# Changing a nanobody against a Sphingobacterium response regulator

The target is a DNA-binding NarL/FixJ family response regulator from an unclassified Sphingobacterium.

Target sequence: MKSSIFIDGQIGIRIVDDSAIYRRLLSLLIEKDDRFLLLGVFNSGYDLISNMKDTCFSPSVCLLDILMPKYNGVETSRLLQINYPNIISYGLSTLHDGLMVQQMYQNGVKQVFQKGNYQLAYFLDVIYDDCSKIMD

Starting nanobody, numbered sequentially: EVQLVESGGGLVQAGGSLRLSCAASGFTGRIASAYWYRQAPGKEREWVAAIILKGRTEYADSVKGRFTISRDNSKNTVYLQMNSLKPEDTAVYYCNVQILTDDYIMKSYWGQGTQVTVSS

The two are predicted to dock like this:
């Protein structure tokens, strides 16, 4: 695999969120955005990690919901930091969970976005800008 | 229940061609991505080719230029066209399909494998 975060000019991204509404909204936004390539959509951190064993294009981006029933965002970010250090992770929060947000940052999450305060397209602009600064 | 049926394997002479098929059924949603892997006797399973969302394809260096992955969503089928086959391509070939459900959850399914044997 190439060390660049870009796959033929696109950033690979995976979504993990236990809300079907958010999974759909984010997936549709990513599919319509030529800067990104949707690599996976999951409702739990456990399923993300299991799937990555078979399908991982590294490096890539993971967008992680914090509150999930299996491997919450904190636990998932810890496992990604240990096992997949070339993955750049971002968090999603419906609330300001100060401790969990701090723990996400301790696990190397780049930024935590608050759901409901921003248009979802804003998250993609931030991610793209960050990845563009990492350039080869 | 999701079922994958692989076909198209067999015995072929070096320099020949085979087309593998992987037909998926028993699901709602769509095939989002698919992968071909192979495993030769006594070796670890290795990735061969991928077709991911929007139809982007990727290949292992050992098959680049000789193999082509494709899909037909109207038939829920993934293909691997293998040209200029070499004895070192001899292996059991496995398909893996990633199905995106109507609830936007991507689920992974494996086929049972199909034998490809390339004679010198």
């Amino acid at each position: 695999m190439k060390s660049s975060i870009f796959i033929d000019g696109q950033i690979g991204i995976r979504i993990v969120d236990d809300s079907a509404i958010y999974r759909r909204l984010l997936s549709l936004l990513i599919e319509k955005d030529d800067r990104f390539l949707l690599l996976g959509v999951f409702n739990s951190g456990y399923d993300l990690i299991s799937n990555m064993k078979d399908t991982c294009f590294s490096p890539s981006v993971c967008l992680l919901d914090i509150l999930m029933p299996k491997y919450n965002g904190v636990e998932t970010s810890r496992l990604l930091q240990i096992n997949y250090p070339n993955i750049i992770s971002y968090g999603l929060s419906t609330l300001h969970d100060g401790l969990m947000v701090q723990q996400m940052y301790q696990n190397g999450v780049k930024q935590v976005f608050q759901k409901g305060n921003y248009q979802l397209a804003y998250f993609l602009d931030v991610i793209y800008d960050d990845c563009s600064k990492i350039m080869d | 229940e999701v079922q994958l049926v692989e076909s198209g394997g067999g015995l072929v002479q070096a320099g020949g061609s085979l087309r593998l098929s992987c037909a998926a059924s028993g699901f709602t949603g769509r095939i989002a991505s698919a992968y071909w892997y192979r495993q030769a006797p006594g070796k670890e399973r290795e990735w061969v080719a991928a077709i991911i969302l929007k139809g982007r394809t990727e290949y292992a260096d050992s098959v680049k230029g000789r193999f082509t992955i494709s899909r037909d969503n109207s038939k829920n089928t993934v293909y691997l066209q293998m040209n200029s086959l070499k004895p070192e391509d001899t292996a059991v070939y496995y398909c893996n399909v990633q199905i995106l459900t109507d609830d936007y959850i991507m689920k992974s399914y494996w086929g049972q494998g199909t034998q490809v044997t390339v004679s010198s």

All structures and outcomes here are computed predictions, and none has been measured in a laboratory.

## Trial 1: Arg30Leu/Asp103Phe/Tyr104His

What happens when two charged binder residues turn hydrophobic and a tyrosine becomes histidine?

Prediction: The combination is computed to be strongly unfavorable. Originally, Arg30 forms a salt bridge with target Glu31, and Tyr104 lies against target Arg23, Arg24 and Ser27. The variant cannot be placed reliably, leaving the cause unclear.

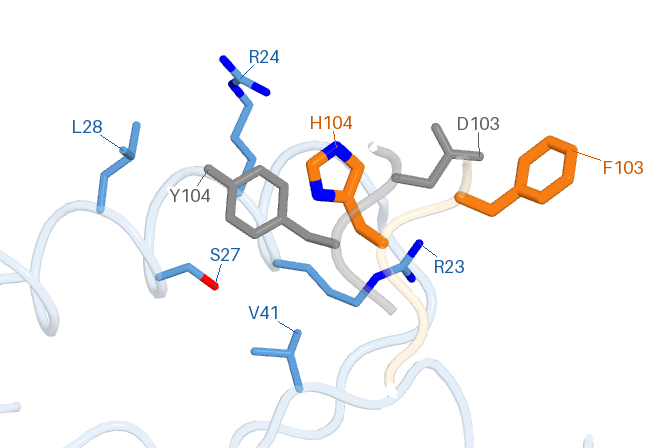
Tyr104His and Asp103Phe near target Arg23, Arg24 and Ser27, with old side chains gray, new ones orange and target residues blue. These views use one predicted model apiece and draw its polar contacts as dashes; some don't hold up in repeat predictions, and the text doesn't count them.

## Trial 2: Arg30Lys/Ile52Glu/Tyr104Ser

How do these three polar replacements fare?

Prediction: Together they are computed to be unfavorable, so the starting design stays. Lys30 keeps the salt bridge, but position 52 loses target Phe57, and Ser104 misses target Arg24 and Ser27. Reduced packing is a plausible cause.

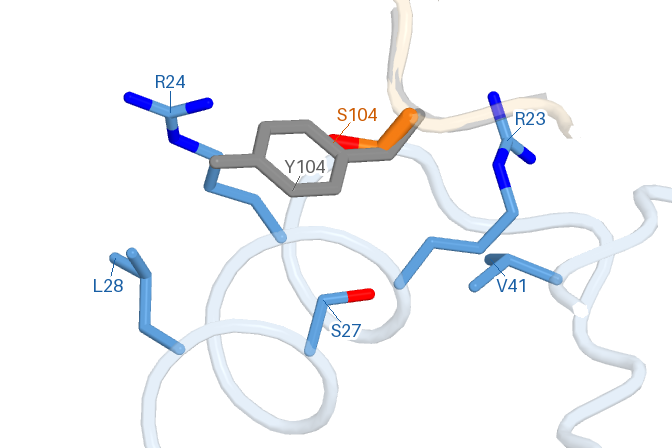
Tyr104Ser beside target Arg23, Arg24 and Ser27.

## Trial 3: Leu53Ile

Does side-chain branching matter at this CDR2 position?

Prediction: The change is computed to be roughly neutral and is not kept. Isoleucine still touches target Leu38 and also reaches Glu31, without evident benefit.

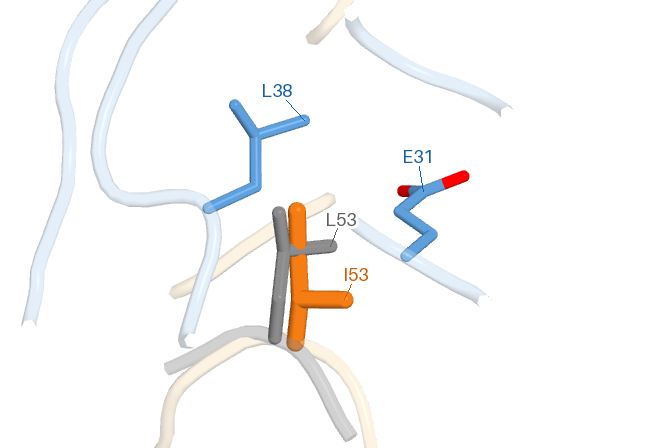
Leu53Ile beside target Glu31 and Leu38.

## Trial 4: Ser33Leu/Ile105Val

What about a larger side chain in CDR1 and a smaller one in CDR3?

Prediction: Computed to be favorable, this pair becomes the running best. Ser33 has no consistent partner, whereas Leu33 meets target Leu39. Val105 preserves isoleucine's contacts with target Arg23 and Asn43. The new hydrophobic pairing may explain the gain, though neither change is tested alone.

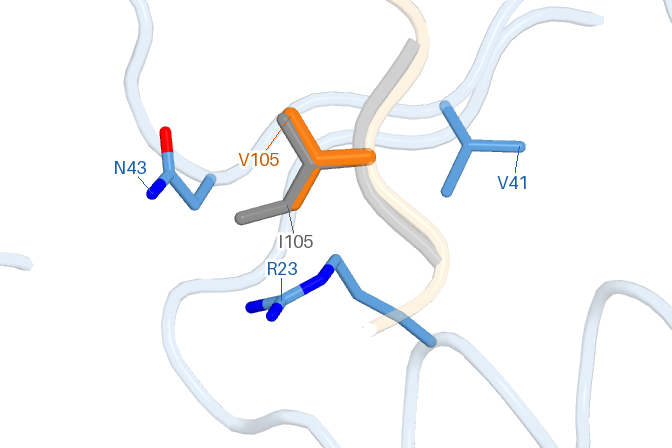
Ile105Val near target Arg23, Val41 and Asn43.

## Trial 5: Tyr35Met/Gln98Arg/Asp103Thr

How does the running best respond to this trio?

Prediction: The effect is computed to be very unfavorable. Met35 loses tyrosine's packing against target Thr55 and Phe57, and Arg98 only grazes target Asn51, which glutamine hydrogen-bonds. Either loss could matter. Thr103 retains the backbone hydrogen bond to target Arg23.

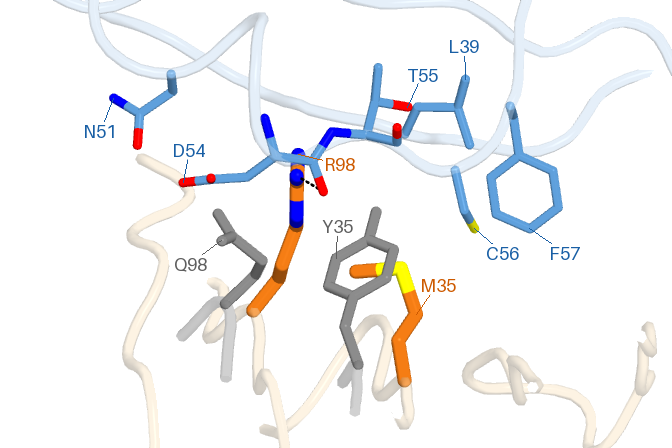
Gln98Arg and Tyr35Met near target Asn51, Thr55 and Phe57.

## Trial 6: Asn96Asp/Asp103Ser/Ser108Asn

What comes of exchanging small polar residues in CDR3?

Prediction: These changes are computed to be sharply unfavorable. Beforehand, Asn96 has no steady contact, Asp103's backbone hydrogen-bonds to target Arg23, and Ser108 brushes target Asn51 and Asp54. No dependable complex emerges, and these sparse contacts do not explain why.

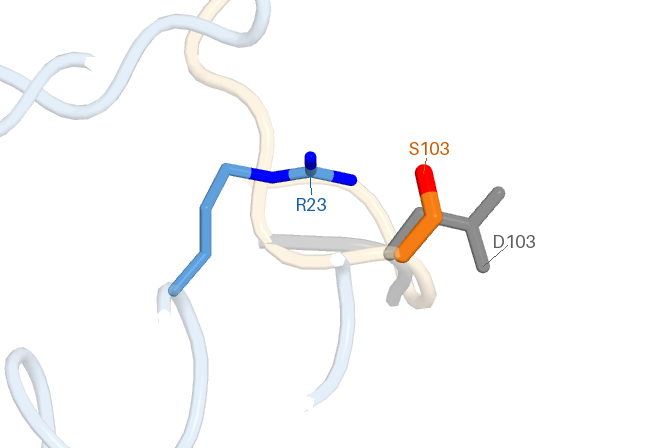
Asp103Ser beside target Arg23.

## Trial 7: Leu53Ser

How does a hydroxyl compare with a hydrocarbon here?

Prediction: Serine is computed to be favorable and is carried forward. In the running best, Leu53 rests against target Glu31, while Ser53 instead hydrogen-bonds to the backbone of target Leu38. Neighboring Lys54 trades its salt bridge with target Asp34 for bonds to the backbone of target Asp33 and Phe36. Since isoleucine brings no gain, this spot probably suits a small hydrogen-bonding group.

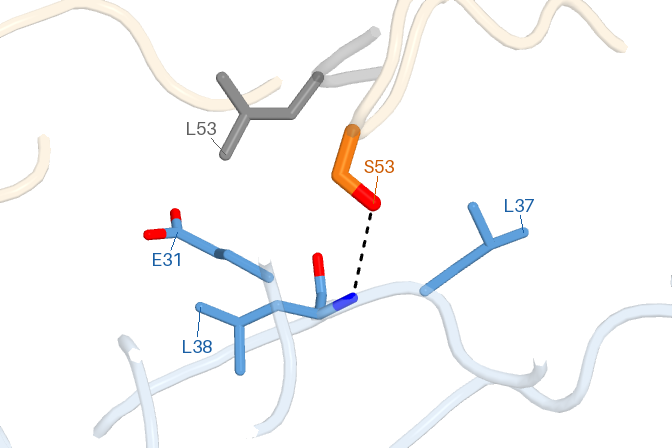
Leu53Ser near target Glu31, Leu37 and Leu38.

## Trial 8: Glu58Lys

What does reversing a CDR2 charge do?

Prediction: It is computed to make little difference, and Glu58 stays. A salt bridge with target Lys2 gives way to one with target Asp8, perhaps an even exchange.

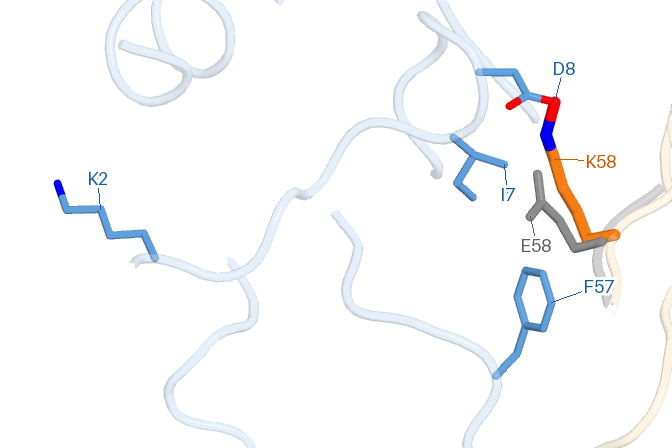
Glu58Lys near target Lys2, Ile7 and Asp8.

## Trial 9: Leu100Phe/Ser108Asn

What if two CDR3 side chains grow?

Prediction: The pair is computed to be unfavorable. Phe100 touches target Val41 as leucine does, but Asn108 loses serine's hydrogen bond to target Asp54. Binder Gln98 also loses its bond to target Asn51, suggesting that the polar contacts are disturbed.

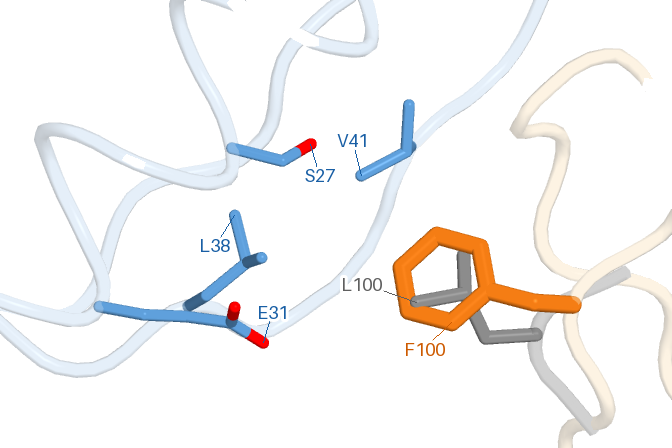
Leu100Phe near target Leu38 and Val41.

## Trial 10: Arg30Lys/Leu33Thr/Tyr104Arg

How do two basic replacements and a threonine perform?

Prediction: They are computed to be markedly unfavorable. Arg104 gains a salt bridge with target Glu31, but position 30 loses its own, and position 33 no longer touches target Leu39. The new pairing apparently cannot offset those losses.

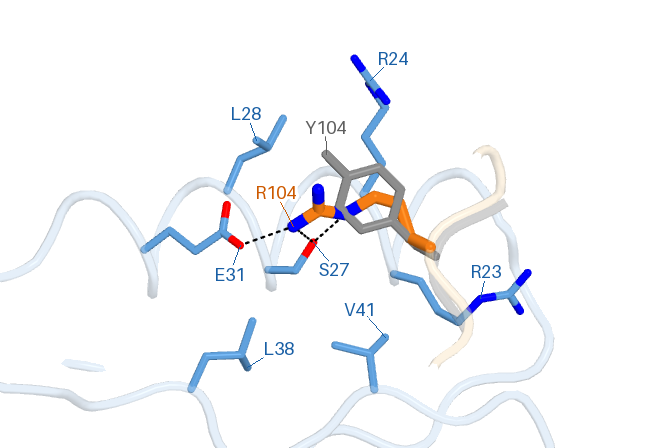
Tyr104Arg near target Arg23, Ser27 and Glu31.

## Trial 11: Ser53His/Arg56Gln/Tyr104Lys

What follows from adding histidine and shifting a positive charge from CDR2 to CDR3?

Prediction: A strongly unfavorable effect is computed. The changes remove Ser53's hydroxyl, Arg56's charge beside target Asp8, and Tyr104's ring. Without a trustworthy modelled complex, their separate roles remain unknown.

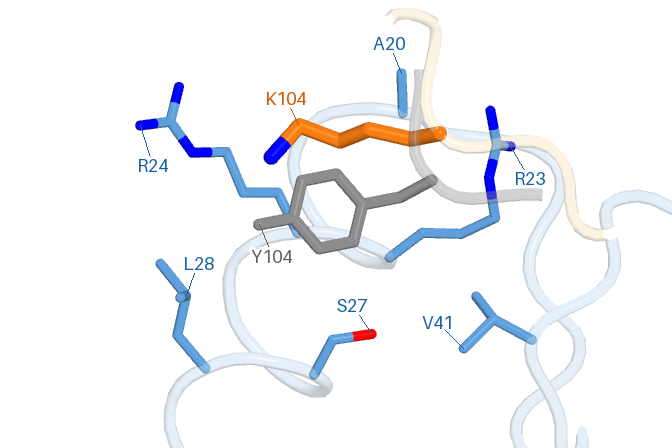
Tyr104Lys, with the variant overlaid on the earlier design's pose, near target Arg23, Arg24 and Ser27.

## Trial 12: Ser53Ala/Lys54Tyr

What if adjacent CDR2 residues become less polar?

Prediction: This is computed to be highly unfavorable. Ala53 loses the hydrogen bond to target Leu38. Tyr54 still touches target Glu31 but lacks lysine's bonds to target Asp33 and Phe36. Leaving this stretch of target backbone without those partners is the likely cost.

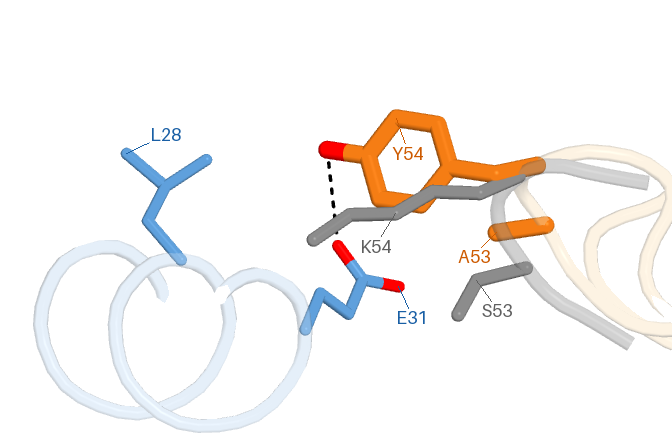
Lys54Tyr and Ser53Ala near target Leu28 and Glu31, with the old binder overlaid on the new pose.

## Trial 13: Leu33Asp/Tyr35His/Lys54Met

How does a more polar CDR1 combine with methionine in CDR2?

Prediction: The result is computed to be very unfavorable. The variant's placement is uncertain, but aspartate would put a charge beside hydrophobic target Leu39, histidine offers target Phe57 a smaller ring, and methionine lacks lysine's hydrogen-bonding amine.

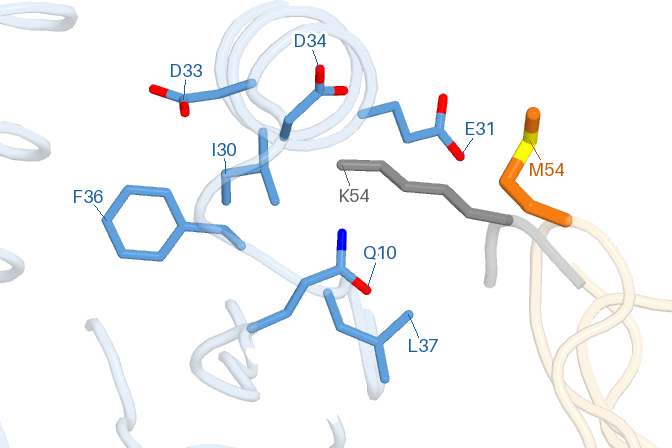
Lys54Met near target Glu31, Asp33 and Phe36.

## Trial 14: Tyr35Val/Arg56Pro/Tyr104Phe

What does one nonpolar replacement in each CDR do?

Prediction: Collectively, they are computed to be strongly unfavorable. Val35 scarcely reaches target Phe57, and Pro56 loses arginine's hydrogen bond to target Ile7 and salt bridge with target Asp8. Phe104 keeps tyrosine's contacts, making the other two changes likelier causes.

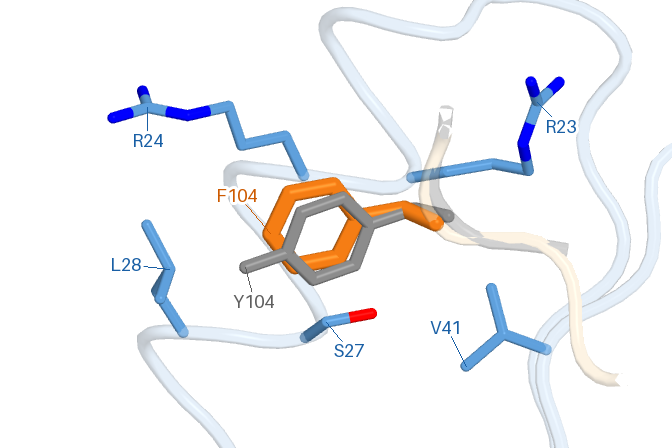
Tyr104Phe beside target Arg23, Arg24 and Ser27.

## Trial 15: Ala32Leu/Ala34Gly/Ile52Leu

What happens when nonpolar bulk is redistributed across CDR1 and CDR2?

Prediction: The trio is computed to be favorable and joins the running best. Unlike alanine, Leu32 packs against target Leu38. Position 34 still has no steady contact, and Leu52 touches target Leu37 and Leu39 more lightly than isoleucine. Binder Met106 gains target Phe42 while losing Leu38. Leu32's hydrophobic contact may help, but no trial isolates it.

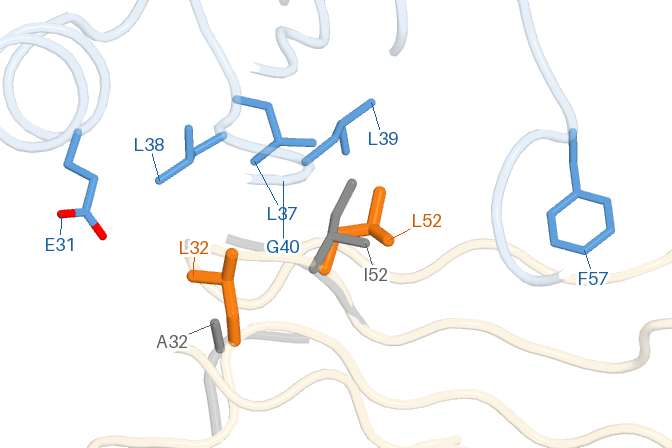
Ile52Leu and Ala32Leu near target Leu37, Leu38 and Leu39.

## Trial 16: Leu100Arg

How does a positive charge fare at this CDR3 position?

Prediction: Arginine is computed to be unfavorable. It exchanges leucine's packing against target Val41 for a salt bridge with target Glu31, which binder Arg30 then loses. The arginines seem to compete for one partner, at the expense of a hydrophobic contact.

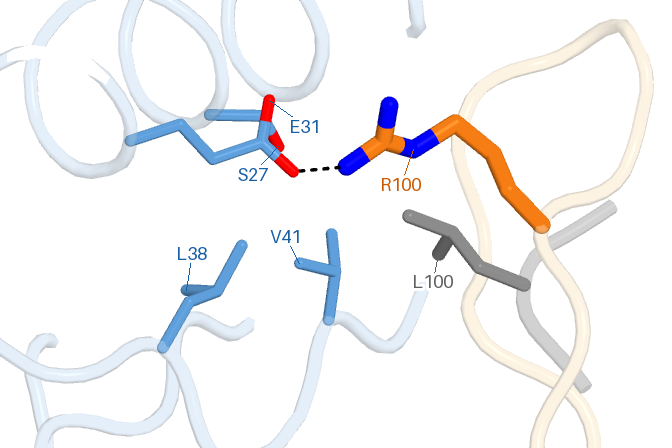
Leu100Arg near target Glu31 and Val41.

## Trial 17: Leu33Tyr/Ser53Ala

What if position 33 gains a hydroxyl-bearing ring while position 53 loses its hydroxyl?

Prediction: The exchange is computed to be sharply unfavorable. Tyr33 keeps contact with target Leu39 and takes over hydrogen bonding to the target Leu38 backbone, but Lys54 loses its bonds to target Asp33 and Phe36. This echoes trial 7 in reverse, suggesting that Ser53 helps position Lys54.

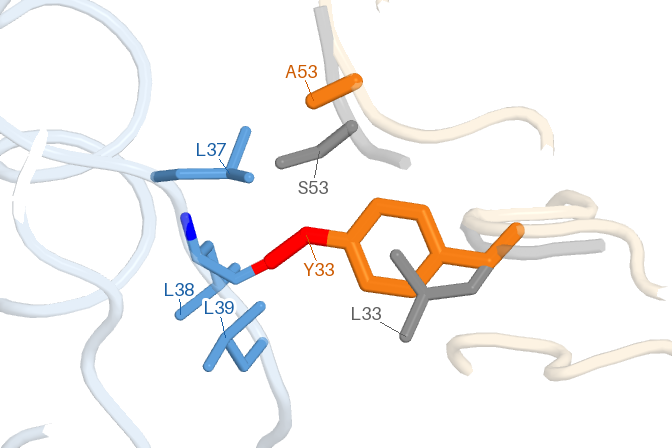
Leu33Tyr and Ser53Ala near target Leu37, Leu38 and Leu39.

## What does this target want from a binder?

The overall best design comes from trial 15 and carries Ala32Leu/Ser33Leu/Ala34Gly/Ile52Leu/Leu53Ser/Ile105Val. Against the start, these changes are computed to be strongly favorable, with a confidently modelled interface.

Final sequence: EVQLVESGGGLVQAGGSLRLSCAASGFTGRILLGYWYRQAPGKEREWVAAILSKGRTEYADSVKGRFTISRDNSKNTVYLQMNSLKPEDTAVYYCNVQILTDDYVMKSYWGQGTQVTVSS

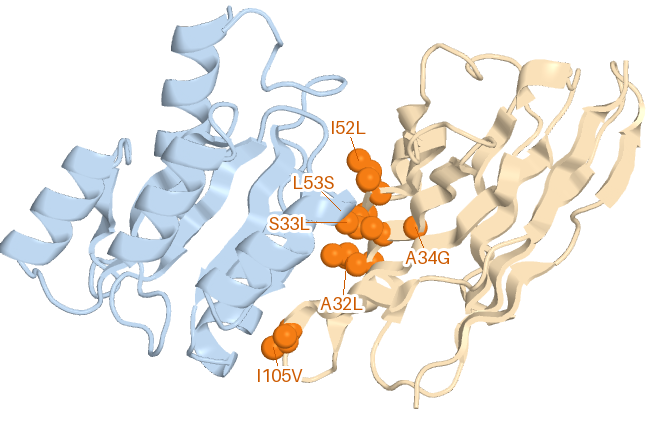
The final complex, with the target pale blue, the binder pale orange and side chains that differ from the start as orange spheres.

The predictions favor hydrophobic side chains along the target's Leu37 to Phe42 stretch, supplied by binder Leu32, Leu33, Leu100 and Met106, whose backbone also pairs with target Val41. On either side, they favor keeping aromatic rings: Tyr35 against target Thr55 and Phe57, and Tyr104 against the helix bearing target Arg23.

The preferred polar contacts are small Ser53 and long, basic Lys54 bonding to target backbone, Arg30 and Arg56 pairing with target Glu31 and Asp8, and Gln98 and Ser108 bonding to target Asn51 and Asp54. Single changes support Ser53 and Leu100, while the other preferences rest on combined changes or modelled contacts.

The predictions argue against stripping CDR2 of its hydrogen-bonding groups, shrinking the aromatic side chains, or giving up hydrophobic packing to offer target Glu31 another arginine.